Engineer: The target is the type III toxin-antitoxin system TenpIN family toxin from Thomasclavelia, and the binder is a 65-residue minibinder.
Target sequence: MHDYEIKKLSEQFYKDYPHDQYQEILTKDGRSYDVVLFEIDYLADYYVCVPFRTEMKHNNGYKFKFSYRSRKYQSGLDFSQLVIVSKDDYIGESSTIDIDEYKEFEKQEDHIHKNLEKIYIWLC
Starting binder: MPDLRDIPIVFARDPETGDGPRLALLLPPDAAASFSRREMRAIARAAARRGLRVLWPAAVRGKLR

Structure prediction before any mutation:
Amino acid sequence: MHDYEIKKLSEQFYKDYPHDQYQEILTKDGRSYDVVLFEIDYLADYYVCVPFRTEMKHNNGYKFKFSYRSRKYQSGLDFSQLVIVSKDDYIGESSTIDIDEYKEFEKQEDHIHKNLEKIYIWLC
Amino acid sequence: MPDLRDIPIVFARDPETGDGPRLALLLPPDAAASFSRREMRAIARAAARRGLRVLWPAAVRGKLR
Repeated sequence: MHDYEIKKLSEQFYKDYPHDQYQEILTKDGRSYDVVLFEIDYLADYYVCVPFRTEMKHNNGYKFKFSYRSRKYQSGLDFSQLVIVSKDDYIGESSTIDIDEYKEFEKQEDHIHKNLEKIYIWLC
Repeated sequence: MPDLRDIPIVFARDPETGDGPRLALLLPPDAAASFSRREMRAIARAAARRGLRVLWPAAVRGKLR
């Protein structure tokens, strides 16, 4: 079973951490990105939010291989832009993504999750 | 002492050196705006002991010299 959700970061998150003060925070024309949200087993109150990108010009992430969009763009999940939050106030509404990307993600979820854990296992 | 659980963490490159990416505390702008340069350096050292960088809002980065 899946231990993930596809959502957006909330408006409250972007109010507290606006892009004009934090250029490192990913935004899309002033709108939030869709994210895959994982709960961390060791840190039950934390959520790891990984954004979907249309074009990743680097390899720190998972690039889709079988989606319609990946035929033209280097689309995927961008690990270099992840955010870790512990407040439910920063988790926004449910979102939808392209069905072919969802199906590919679903098949690769365990692999993606294990690679993500390598980044944040340091937190303890 | 700030509660680290309330502060988001991002995976980001060092904006000055380009090094990384590394996990960094994302300091809120209202808390960061009142710190002196000495206090900001002390916060950065405390975060580094835990393996974290501190990302300051752009408005206060000019205080880091």
Every structure and outcome we discuss is computed, not measured in a laboratory. The first mutant changes strand residue 23 of the binder, L to G. How does it fare?

Analyst: The mutation is predicted to be severely damaging, so the starting design stays the best design so far. There, the binder's L23 packs against I119, Y120 and L123 of the target, a largely greasy patch. For the mutant, the model settles on no reliable placement against the target, so there are no new contacts to read. A likely reason is that glycine has no side chain to fill that patch.

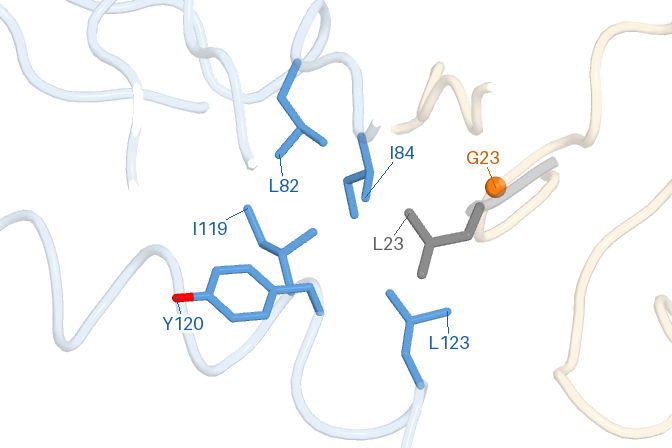
Close-up of L to G at position 23 of the binder, with the old side chain in gray, the new one in orange and target residues including I119, Y120 and L123 in blue. In every panel, a dashed line is a polar contact in that particular model; some don't hold up in repeat predictions, and the text doesn't count them.

Engineer: What if position 23 stays greasy? The next mutant has L to I there, together with V to L at position 10, on the neighboring strand.

Analyst: That pair is also predicted to be severely damaging, and neither mutation is kept. Before the change, V10 rests on the target's V83, while L23 covers I119, Y120 and L123. Again the mutant has no dependable modelled position, so its contacts can't be compared. All three side chain types are greasy, so lost polarity isn't the issue; shape may be. The two mutations were made together, and the result can't be pinned on either.

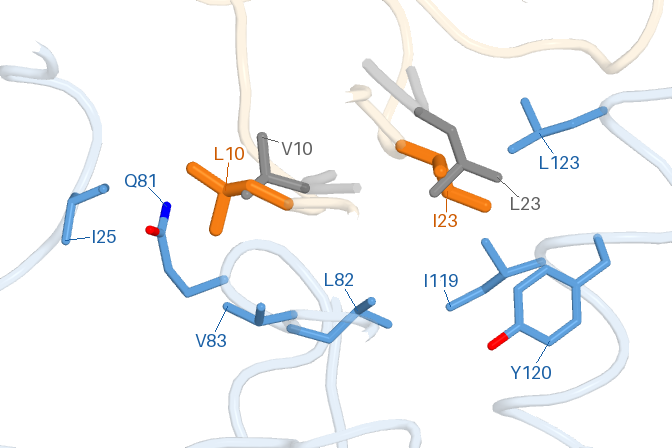
Close-up of L to I at position 23 and V to L at position 10 of the binder, with target residues including V83, I119, Y120 and L123.

Engineer: Now a loop residue near the start of the chain: P to L at position 8.

Analyst: It is predicted to be damaging, so P8 remains. This proline sits among F13, Y17, V85 and Y90 of the target, a pocket lined mostly by aromatic rings. With leucine, the model finds no pose it can trust. Leucine is just as greasy but larger and more flexible, so the inference is that this site suits something compact.

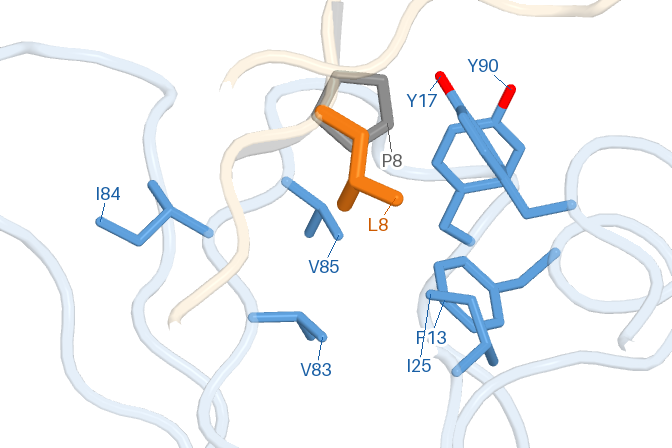
Close-up of P to L at position 8 of the binder, with target residues including F13, Y17, V85 and Y90.

Engineer: Next come two loop mutations at once, L to I at position 26 and P to W at position 57.

Analyst: Together they are predicted to be damaging, and the starting design still leads. I26 keeps everything L26 had: a backbone hydrogen bond to the target's Y17 and packing on Y17, Y22 and I25. W57 holds on to Q21 but loses Y22. Nearby, A58 and A59 of the binder lose their backbone hydrogen bonds to Q21, although P28 gains one to Y22. Tryptophan's bulk may push this loop away from Q21. That makes position 57 the likelier culprit, but no mutant separates the two.

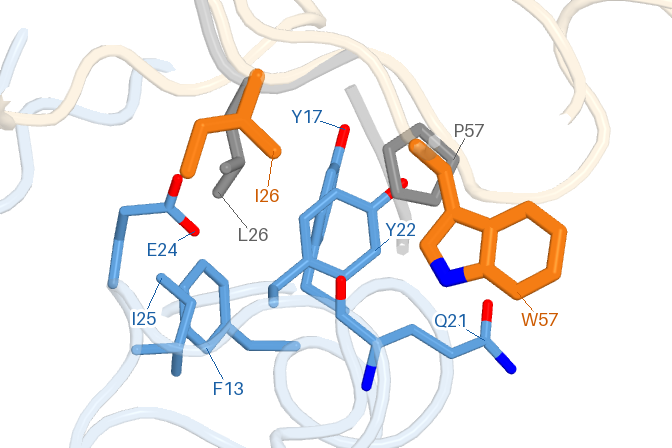
Close-up of L to I at position 26 and P to W at position 57 of the binder, with target residues including Y17, Q21, Y22 and I25.

Engineer: Staying with the loops, this mutant combines L to P at position 27 with A to R at position 58.

Analyst: This pair is predicted to be advantageous. Both mutations are carried forward, and the mutant becomes the best design so far. P27 keeps the backbone hydrogen bond that L27 made to the target's Y22. R58 keeps its neighbor's paired backbone bonding with Q21, adds another backbone hydrogen bond to it, and still packs there. Around them, the binder's P29 now reaches Y17, and L55 gains a backbone hydrogen bond to Y22. Arginine's long, polar side chain plausibly suits polar Q21 better than a small alanine does. Still, the pair shares the credit.

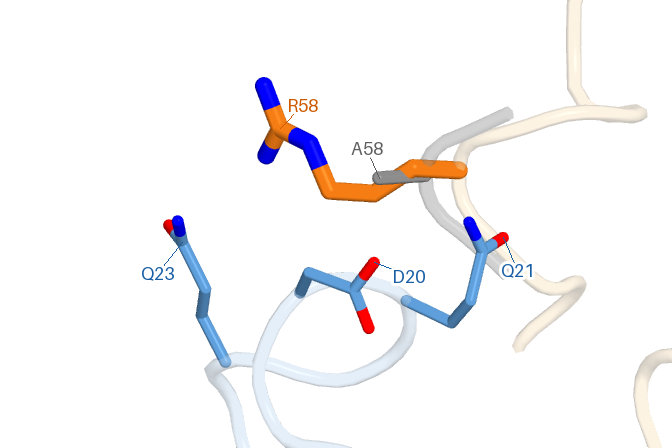
Close-up of A to R at position 58 of the binder, with target residues D20, Q21 and Q23.

Engineer: With those two in place, what about D to H at position 6 and P to M at position 8?

Analyst: The combination is predicted to be damaging, so D6 and P8 both stay. D6 forms a salt bridge with the target's K87; H6 loses it and only grazes Y46. M8 keeps the proline's neighbors F13, Y17, V85 and Y90. The loop at positions 26 to 29 also shifts its bonding, and P29 loses its packing on Y22. Losing a negative charge opposite a lysine is a sensible explanation, though the change at position 8 may contribute.

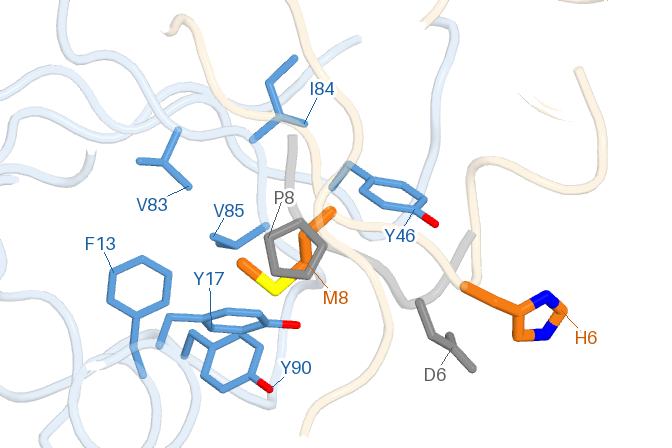
Close-up of D to H at position 6 and P to M at position 8 of the binder, with target residues including F13, Y17, Y46, V85 and Y90.

Engineer: Moving to the first strand, F to L at position 11 swaps an aromatic ring for a smaller greasy chain.

Analyst: That mutation is predicted to be advantageous, and L11 joins the best design so far. Both side chains pack on S80, L82 and I119 of the target. The backbone pairing with L82 seen for F11 is no longer listed, so the contacts alone don't explain the gain. Perhaps the smaller leucine simply fits more easily beside L82 and I119.

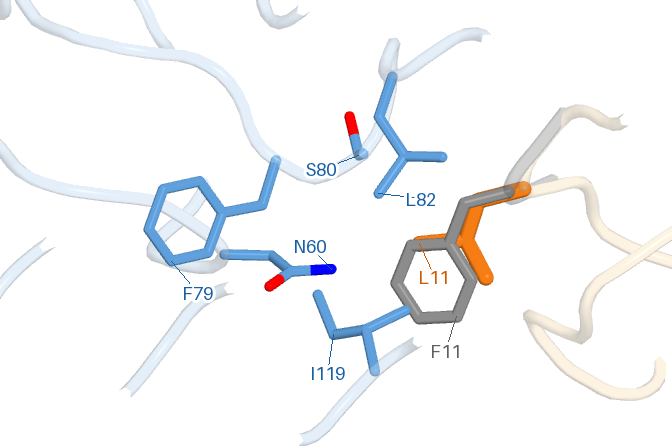
Close-up of F to L at position 11 of the binder, with target residues including S80, L82 and I119.

Engineer: Can position 11 be polar? This mutant has L to N there, plus L to A at position 55, in a loop.

Analyst: Together they are predicted to be damaging, and both leucines are retained. N11 does find a polar partner: its side chain hydrogen-bonds to the backbone of the target's F79. But it gives up I119, and the binder's L23 loses that residue too. At position 55, alanine still touches E24 but loses its packing and backbone hydrogen bond to Y22. A few new contacts appear elsewhere without rescuing the prediction. Trading greasy surface for polar or smaller groups probably costs more than it returns, though the shares of the two mutations remain unknown.

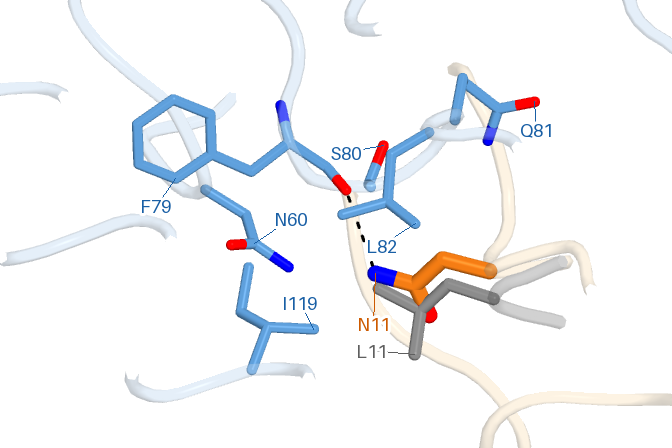
Close-up of L to N at position 11 of the binder, with target residues including F79, S80, L82 and I119.

Engineer: Here L to A at position 55 returns, now alongside P to K at position 27.

Analyst: This pair is predicted to be severely damaging, so P27 and L55 stay. In the best design so far, both residues make backbone hydrogen bonds to the target's Y22, and L55 also packs on Y22 and E24. The mutant can't be placed with confidence, so what replaces those contacts is unknown. Alanine's smaller side chain offers less to pack on Y22, but lysine arrived with it, and the effects can't be separated.

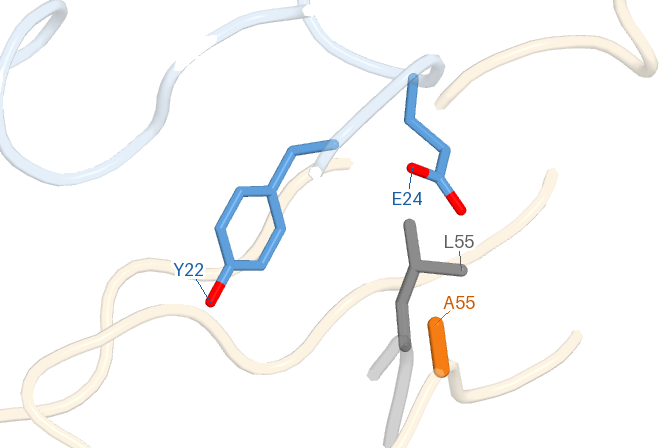
Close-up of L to A at position 55 of the binder, with target residues Y22 and E24.

Engineer: Back to strand residue 23, this time with an aromatic: L to Y.

Analyst: It is predicted to be severely damaging, and L23 remains. Tyrosine gains a side-chain hydrogen bond to the backbone of the target's I119 and still packs on I119, W122 and L123, but not on Y120. Its neighbors pay: the binder's L11 loses S80 and I119, and L52 loses L123. The larger ring probably crowds out the greasy residues around it.

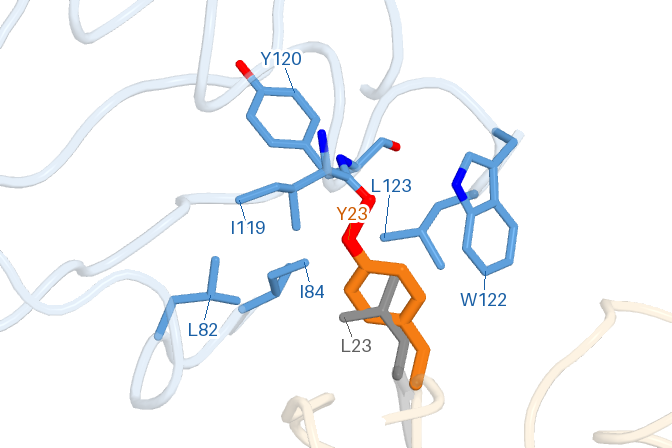
Close-up of L to Y at position 23 of the binder, with target residues including I119, Y120, W122 and L123.

Engineer: Would an aromatic do better at position 8? The mutation is P to Y.

Analyst: No, it is predicted to be severely damaging, and the proline is kept. Y8 stays on V85 and Y90 and picks up S86 and D89, including a hydrogen bond to D89, but it leaves Y17. Farther along the binder, L26 loses its backbone hydrogen bond to Y17, P27 swaps its bond to Y22 for one to Y17, and P29 no longer packs on Y22. One new hydrogen bond seems poor payment if the bulky ring disturbs how the loops sit.

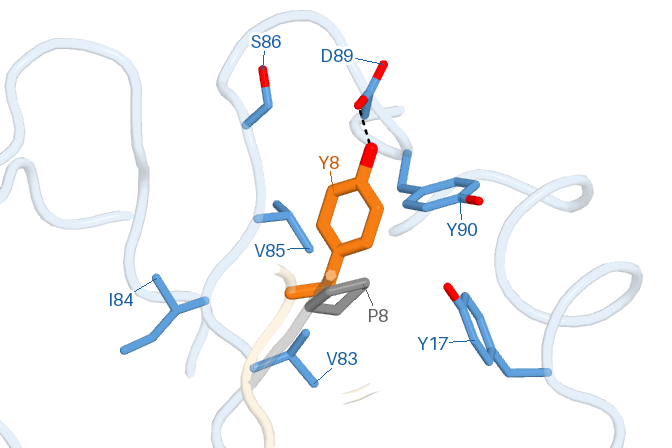
Close-up of P to Y at position 8 of the binder, with target residues including Y17, V85, S86, D89 and Y90.

Engineer: And an aromatic at loop position 26, L to Y?

Analyst: This one too is predicted to be severely damaging, so L26 holds its place. Y26 itself keeps the full set of contacts: the backbone hydrogen bond to the target's Y17 and packing on Y17, Y22 and I25. The losses lie next door, where L55 lets go of Y22 and R58 loses its paired backbone bonding with Q21. Tyrosine's extra size may displace these neighbors.

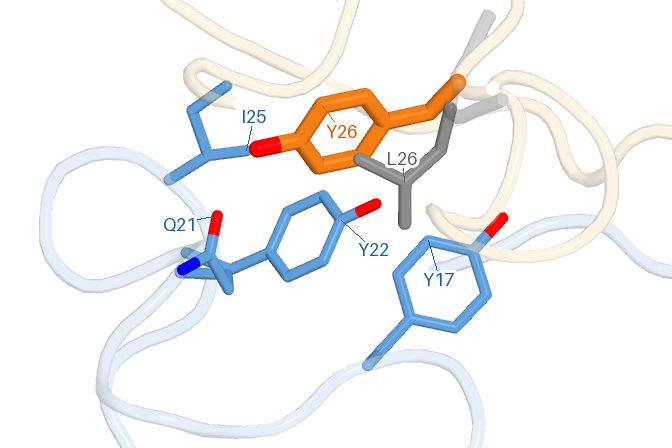
Close-up of L to Y at position 26 of the binder, with target residues Y17, Q21, Y22 and I25.

Engineer: Let's try smaller at position 23, L to V, combined with A to V at position 12 on the first strand.

Analyst: The double mutant is predicted to be severely damaging, and neither valine is adopted. V12 packs more firmly on the target's E24 than A12, which hardly meets it. V23, however, keeps only W122 and loses I119, Y120 and L123. Valine is probably too short to cover that patch. The contact losses point to position 23, but the mutations weren't tested apart.

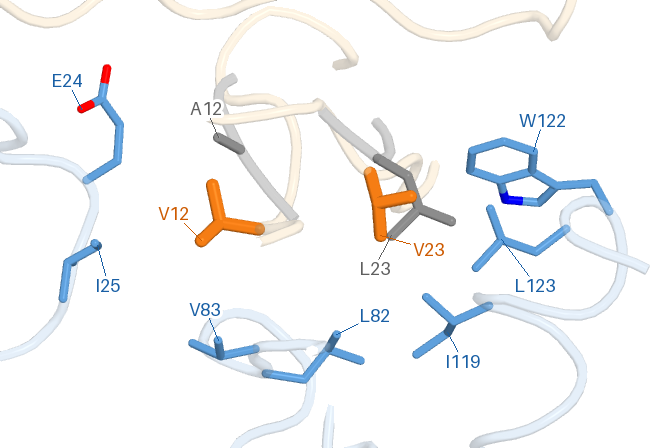
Close-up of L to V at position 23 and A to V at position 12 of the binder, with target residues including E24, I119, W122 and L123.

Engineer: What does the largest side chain do at position 8, P to W?

Analyst: It is predicted to be damaging, and P8 stays once more. W8 abandons Y17, V85 and Y90 for L43, Y46 and I84 of the target, with a backbone pairing to I84. Meanwhile, the binder's L23 loses I119 and Y120. Tryptophan is presumably too big for the proline's place.

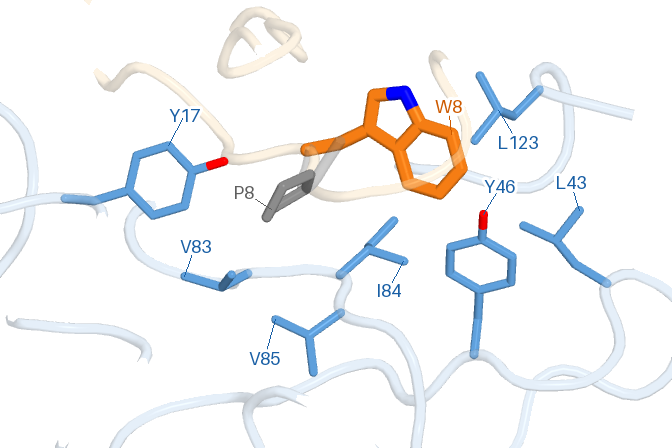
Close-up of P to W at position 8 of the binder, with target residues including Y17, L43, Y46, I84 and V85.

Engineer: One residue earlier in the same loop, the mutation is I to W at position 7.

Analyst: It is predicted to be strongly advantageous, and W7 enters the best design so far. I7 has no lasting contact with the target, and W7 only brushes Y17. Nearby, P8 regains F13, and P57 regains Q21. These are small changes for so large a gain, and the contacts don't account for it. A broad aromatic beside Y17 may help, but that is a tentative reading.

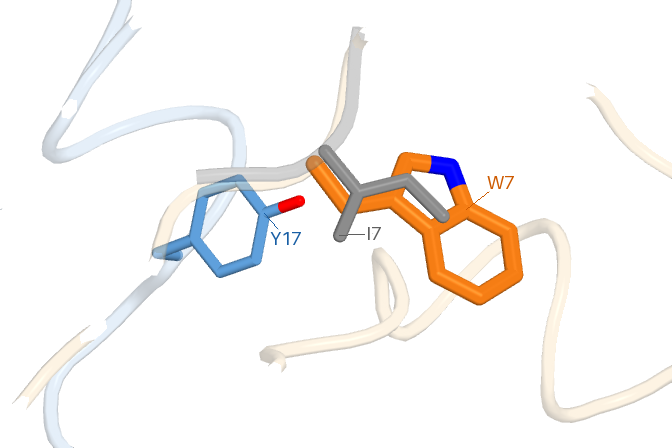
Close-up of I to W at position 7 of the binder, with target residue Y17.

Engineer: Then the first strand again, I to L at position 9.

Analyst: The mutation is predicted to be damaging, so I9 is kept. Leucine preserves the backbone pairing and packing with the target's I84 and even adds L123, while the binder's L23 gains I84. The two side chains match in size and polarity, so neither the contacts nor simple chemistry explains the loss.

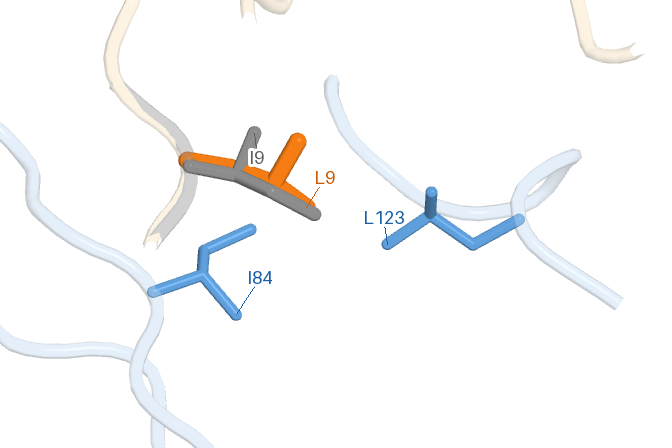
Close-up of I to L at position 9 of the binder, with target residues I84 and L123.

Engineer: Which design is the overall best?

Analyst: The one carrying W7, L11, P27 and R58, which is predicted to be strongly advantageous over the start.
Final binder: MPDLRDWPIVLARDPETGDGPRLALLPPPDAAASFSRREMRAIARAAARRGLRVLWPRAVRGKLR

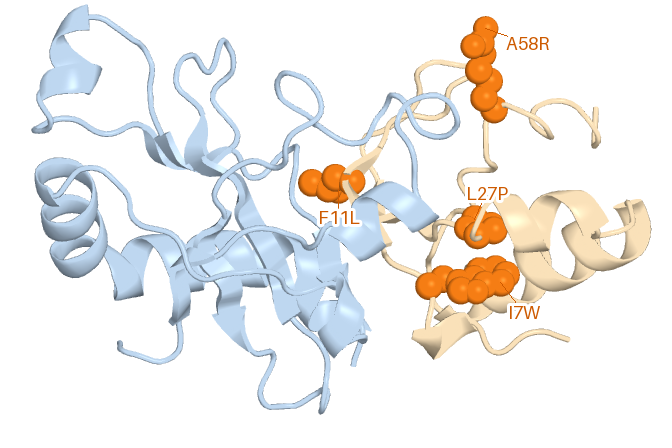
The whole final complex, with the target in pale blue, the binder in pale orange and the side chains that differ from the start shown as orange spheres.

Engineer: What does this target want from a binder?

Analyst: The predictions favor a greasy center flanked by well-placed loops. At position 23, they favor leucine against I119, Y120, W122 and L123; glycine and tyrosine each fare badly alone, and isoleucine and valine do so in pairs. At position 11, leucine beats phenylalanine, while asparagine loses ground in a pair. Isoleucine is preferred at position 9, beside I84.

Position 8 favors compact proline near F13, Y17, V85 and Y90. Leucine, tyrosine and tryptophan all do worse, as does methionine when paired with the change at position 6. Tryptophan is favored next door, at position 7.

In the loops, leucine at position 26 suits Y17, Y22 and I25, and tyrosine does not. Proline at 27 and arginine at 58 are favored as a pair, near Y22 and Q21. Keeping leucine at 55 and proline at 57 looks prudent, though their replacements were only tried in combination. The same caution applies to an acidic residue at position 6, facing K87.

What to avoid, on these predictions, is bulk at positions 8, 23 and 26, or a new hydrogen bond bought by giving up greasy packing.